# Shaping a nanobody against a DUF5655 domain-containing protein

The nanobody covers a patch of strands on its target, a DUF5655 domain-containing protein from unclassified Euryarchaeota, along with nearby loops and a helical stretch. All structures and binding effects described here are computed, not measured.

Target sequence: MQRRRAEGEPEEVFAEMQGRLRAVGAELRLVDPMSISLLFEFEVTDRGPPTMFFLAVVPADGGGSNIALARKRKGVRSDFRAMVVGEDDPIETRVLDLLMRAP

Starting nanobody: QVQLQESGGGLVQAGGSLRLSCAASGSLDNFFRVGWYRQAPGKQRELLASILIFGFITYADSVKDRFTISRDNAKNTVYLQINSLKPEDTAVYYCNSLYLENIDNNPDYWGQGTQVTVSS

A model of the two together, with the target as the first chain:
């Protein structure tokens, strides 16, 4: 799981991330406004199968927000435990970098 | 497939505390969200607190300084500690899970509720 600091309240940052996810061609599969979190699918490589991701936005200490992103591990049936924080993941970093770019 | 059972409600005087329990028949590692709600007579159901996968926790502003959500994975149980109780906290308290079995099926489960009554 990778984390990134963002300015703004969690609800505002969450709305911005949904817009950016759609703009890059991600498919939002579950959006939960109550927990300020979502699941999305995204083709990380141009010709690879989509990968499932979890995104949440939480308040940061001292103001602003933290964006958390975790990737579903391959080879595990739809068990959500496969989205638990694993080893370092350059795919998670690449996706966060993409989402954090200015439009 | 998942059954939720609330317990720990009852009658308590103002200023008192209760700990509510939500026991799940299945693993809590397979939920997206477990939440606590309440509903008073004639009012809409109100979200109080939630706990997500990876341990993210949220609270409603109205209760964030008095209520604490926690979980015990060994017991498949989520708790709501409710402190400094007021008569306006009188309601039926429900737990709810958004349980994810796969990407295309996200069943939502509710417990039957536990009554909390706060006397002045």

Numbering runs sequentially along each chain, and residues are the binder's unless marked as the target's. Each candidate is built from, and compared with, the best design so far.

## 1. L52->K/I103->E

L52 in CDR2 rests against target S35, and I103 in CDR3 against target R29. The L52->K/I103->E variant is predicted to lose affinity. No reliable pose emerges, and neither new charge can be blamed separately.

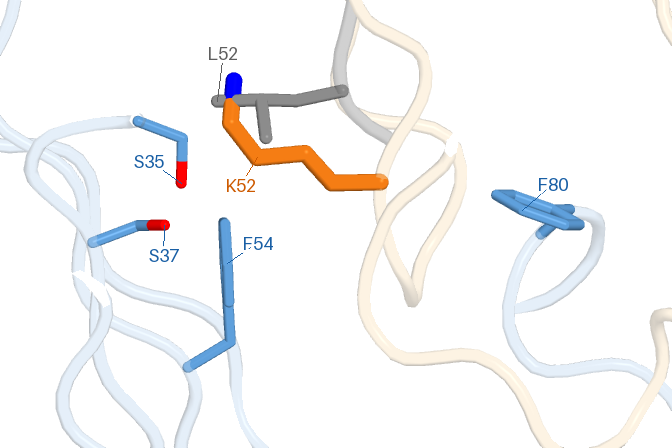
L52->K near target S35 and F54, with the old side chain gray, the new one orange and target residues blue. Only one of the repeated predictions is pictured each time, with dashes for its possible hydrogen bonds; the text follows the consensus of the predictions, so the two can differ.

## 2. D29->Q/I53->V

D29 in CDR1 touches target R81, while I53 in CDR2 meets target F54 and F80. Provided both changes are present, the modelled grip stays about the same. Q29 makes a backbone hydrogen bond with target S78, and V53 touches target S78 and F80 but no longer target F54. Gains may offset losses, and the starting design stays.

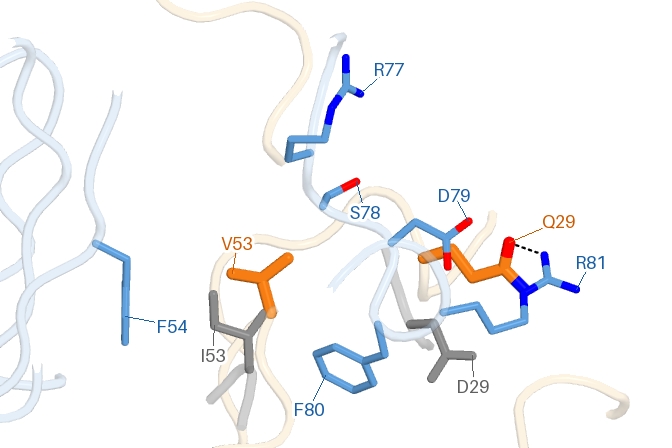
D29->Q/I53->V beside target F54, S78, F80 and R81.

## 3. I53->T/I103->E

I53 lies against two target phenylalanines, and I103 against target R29. If the binder takes on these polar replacements, its engagement will likely be impaired. The pose is uncertain. E103 has now appeared in two poorer candidates, though never alone.

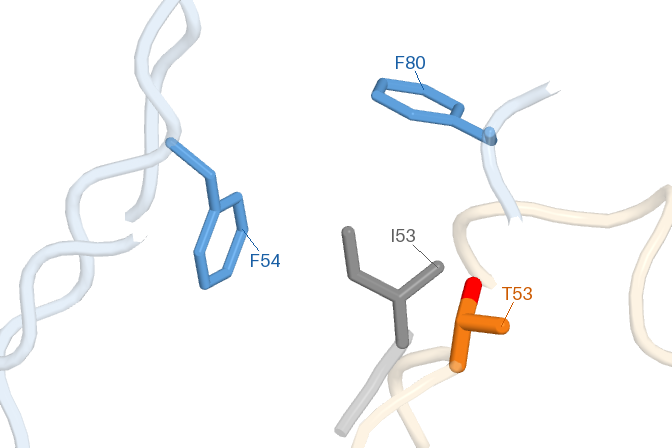
I53->T laid onto the earlier pose, near target F54 and F80.

## 4. R33->F

R33 in CDR1 forms a salt bridge with target D32 and leans on target M34. The R33->F variant is expected to lose affinity. It cannot be placed confidently, but a neutral ring cannot form that bridge, which probably explains the loss.

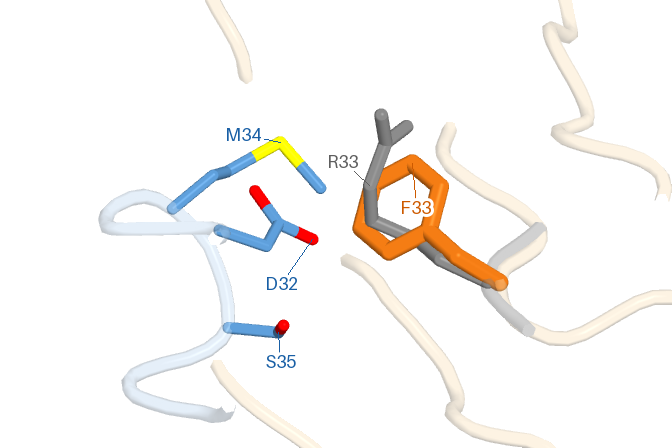
R33->F laid onto the earlier pose, near target D32 and M34.

## 5. I53->L/F56->G

I53 touches target F54 and F80, and F56, also in CDR2, spreads over target M1, F54, A56, V58 and A68. With both changes present, the predicted hold loosens. No dependable pose results. Removing the ring plausibly costs hydrophobic contact, although L53 may contribute.

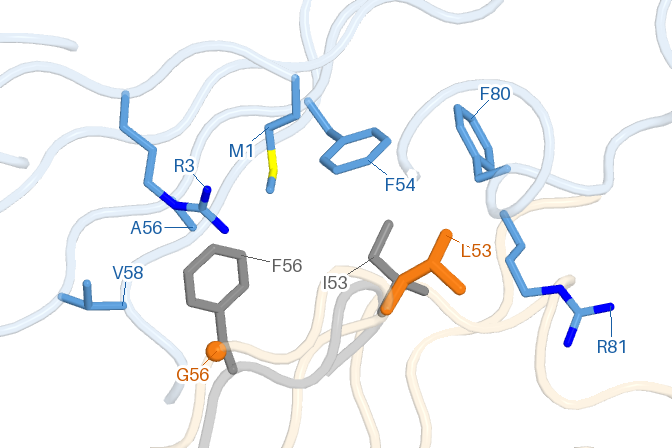
I53->L/F56->G among target M1, F54, A56, V58 and F80.

## 6. N30->Y/N102->V

N30 in CDR1 only grazes target D79 and F80, and N102 in CDR3 has no lasting partner. If the binder takes on both changes, engagement will likely be preserved. This fits two peripheral positions, though the pose is doubtful. Neither change is kept.

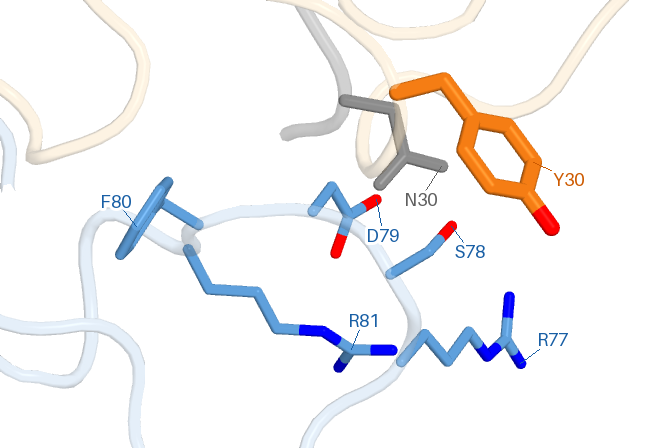
N30->Y alongside target R77 through R81.

## 7. R33->I/L52->T

R33 pairs with target D32, and L52 sits against target S35. This variant is predicted to lose affinity. Its placement is unresolved, but the missing positive charge is again a suspect, with T52's share unknown.

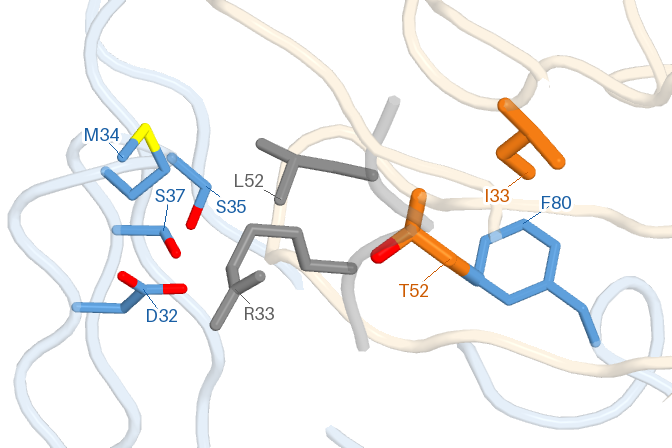
R33->I/L52->T near target D32, M34 and S35.

## 8. F31->M/I103->R

F31 in CDR1 makes no consistent contact, while I103 touches target R29. Provided both changes are present, the computed hold tightens. R103 forms a salt bridge with target E27 and still lies against target R29, despite their like charges. L98 gains contact with target D32 and N106 with target L30, while L47 leaves target M34.

M31 finds no steady partner, so the bridge is the likelier cause, though it is not isolated. Both changes enter the best design so far.

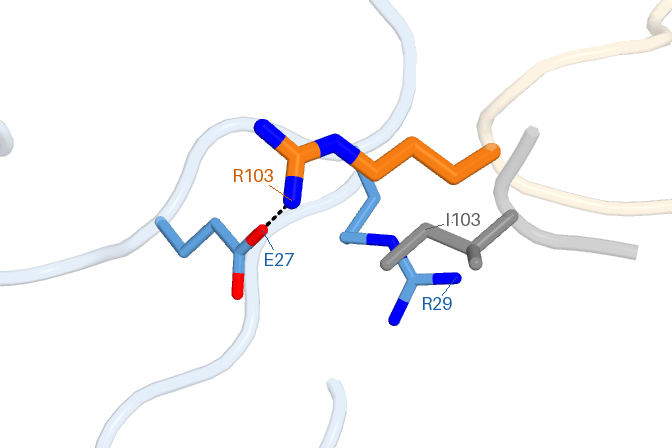
I103->R near target E27 and R29, with the old binder laid onto the new pose.

## 9. R33->T

R33 still bridges to target D32. If the binder takes on threonine here, engagement is expected to suffer. No clear pose emerges, but a short, neutral side chain seems unable to replace the charge pair, even when polar.

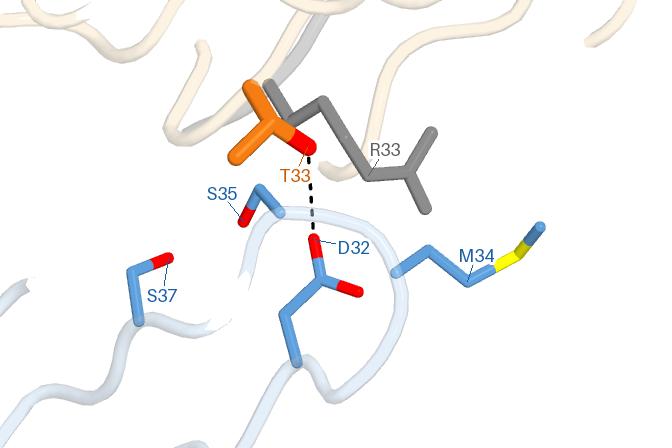
R33->T beside target D32, M34 and S35.

## 10. L52->P

L52 now touches target S35 and F54. The L52->P variant is predicted to gain a great deal of affinity. The pose shifts, with P52 still against target S35 and I53 forming a backbone-to-backbone hydrogen bond with target F80. R33 and L47 regain target M34, while some contacts lapse, including F32 with target L39 and F56 with target M1.

Proline restricts the backbone and may hold CDR2 in a shape suited to the target's helical stretch. P52 is carried forward.

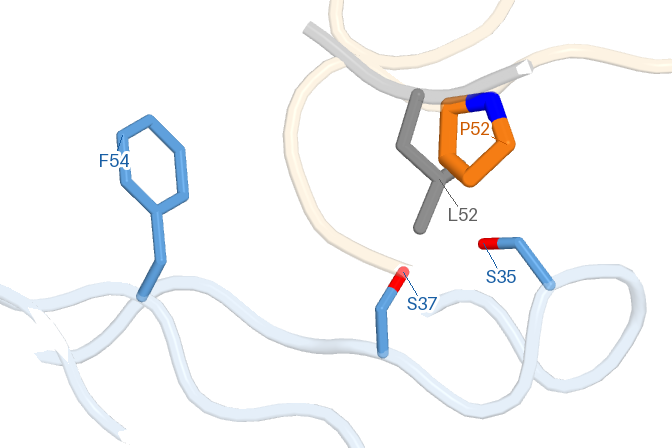
L52->P near target S35, S37 and F54.

## 11. L28->I/D29->E

In CDR1, L28 has no stable contact and D29 only brushes target G75 through S78. With both changes present, the modelled hold tightens. I28 skims target V76, and E29 settles against target G75. In the framework, R71 gains a salt bridge with target D79 and N73 meets target V76, so the benefit may be partly indirect. Both changes are kept.

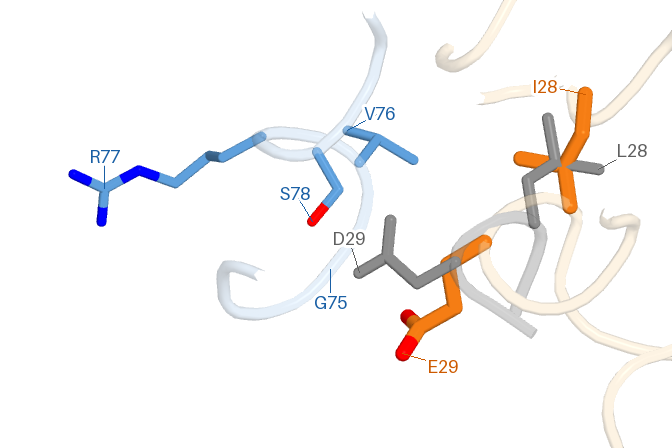
L28->I/D29->E alongside target G75 through S78.

## 12. R33->K/R103->Q

R33 bridges to target D32 and touches target M34, while R103 now pairs with target E27 and E41. If the binder takes on both changes, engagement will likely be severely impaired. K33 keeps its bridge but loses target M34. Q103 loses both bridges and only grazes target R29, and R71 parts from target D79. Lost charge pairs probably matter, but the two changes cannot be weighed separately.

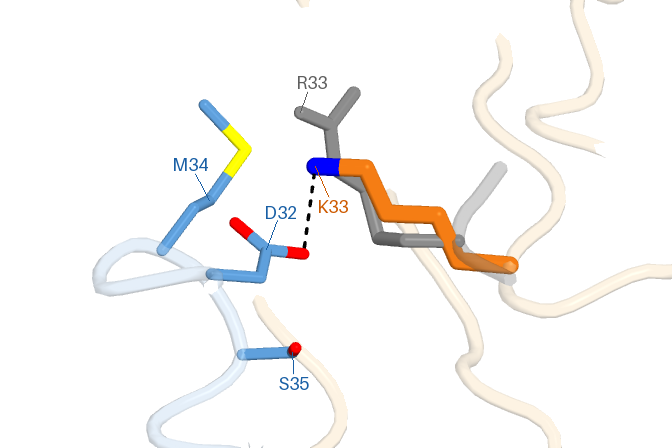
R33->K beside target D32, M34 and S35.

## 13. G55->N/N106->S

G55 in CDR2 makes a backbone hydrogen bond with target R81, and N106 in CDR3 touches target L30. This variant is predicted to lose much of its affinity. Without a trustworthy pose, contacts cannot explain why. Perhaps CDR2 needs glycine's backbone freedom, though S106 could also be responsible.

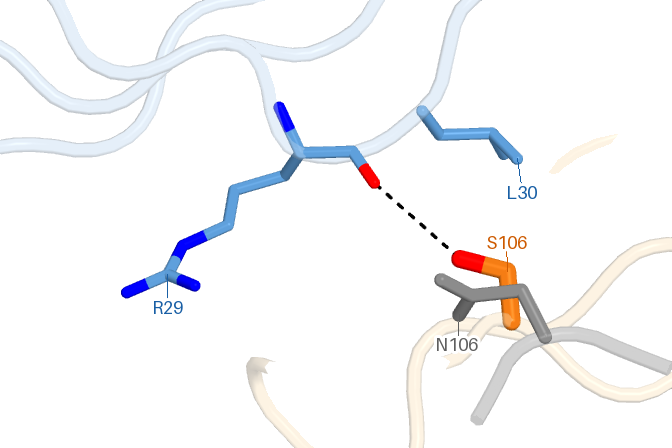
N106->S near target R29 and L30.

## 14. P52->L

P52 rests on target S35 and has a backbone hydrogen bond with target R81. With leucine restored, the computed hold loosens sharply. L52 touches target S35 and F54, the pose shifts, and that hydrogen bond disappears. Despite some new contacts, E29, I51 and I53 lose target G75, R81 and S78, respectively. The reversal supports the idea that proline organizes the loop.

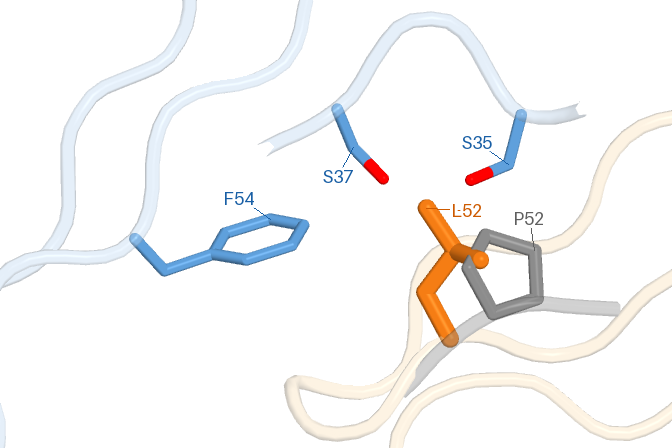
P52->L near target S35, S37 and F54.

## 15. R33->S

R33 engages target D32 and M34. If the binder takes on serine, engagement is predicted to fall steeply. S33 hydrogen-bonds to target D32, but the pose moves and I53 loses its backbone bond with target F80. Arginine's charge and reach may help position the whole binder.

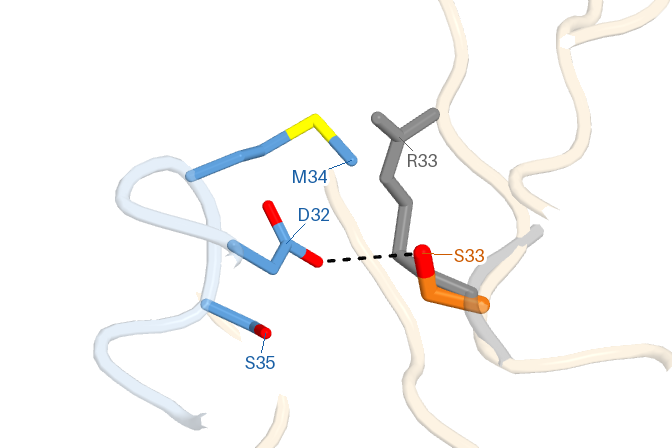
R33->S beside target D32, M34 and S35.

## 16. F32->D/I53->L

F32 in CDR1 nestles among target L30, D32, S37, L38 and F54. I53 touches target F54 and S78 and has backbone hydrogen bonds with target F80 and R81. This variant is expected to suffer a large loss of affinity. Its pose is uncertain, but a carboxylate probably fits poorly among hydrophobic residues and beside target D32. The effect of L53 is again not isolated.

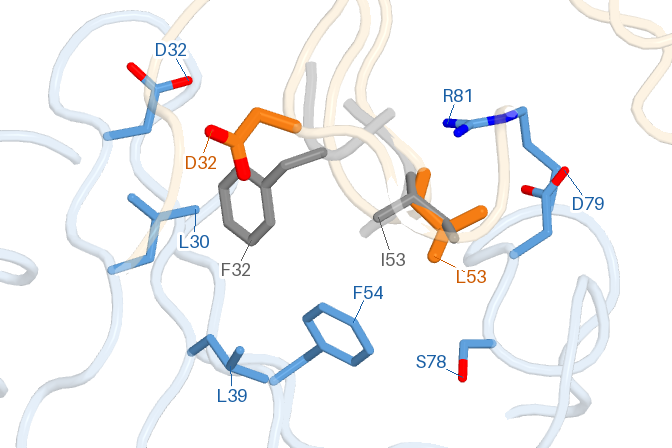
F32->D/I53->L laid onto the earlier pose, near target L30, D32, F54 and S78.

## The best design

Candidate 11 is the best overall, carrying L28->I/D29->E/F31->M/L52->P/I103->R. It is predicted to bind far better than the start, with a confidently modelled interface.

Final sequence: QVQLQESGGGLVQAGGSLRLSCAASGSIENMFRVGWYRQAPGKQRELLASIPIFGFITYADSVKDRFTISRDNAKNTVYLQINSLKPEDTAVYYCNSLYLENRDNNPDYWGQGTQVTVSS

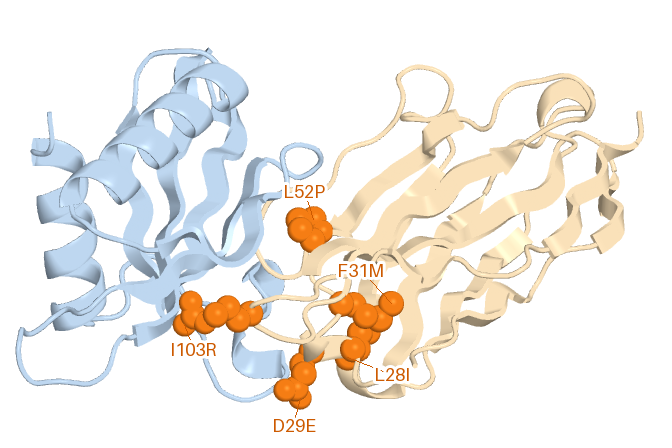
The final complex, with the target pale blue, the binder pale orange and side chains that differ from the start as orange spheres.

## What this target wants

The predictions favor aromatic side chains over the target's strands. F32 covers target L30 and F54, binder F54 reaches a broad patch including target A56, A70 and F80, and F56 meets target V58 and P59. They also favor proline at position 52, the clearest single gain, in a loop where P52, I53 and G55 make backbone hydrogen bonds with target F80 or R81.

Around this core, they favor arginines facing acids: R33 with target D32, R103 with target E27 and E41, and R71 with target D79. Positions 29, 30 and 102 appear more tolerant. The predictions argue against replacing R33 or returning to L52. Less firmly, since the evidence comes from paired changes, they also disfavor an acid at position 32 or 103, removing the F56 ring, and adding a side chain at G55.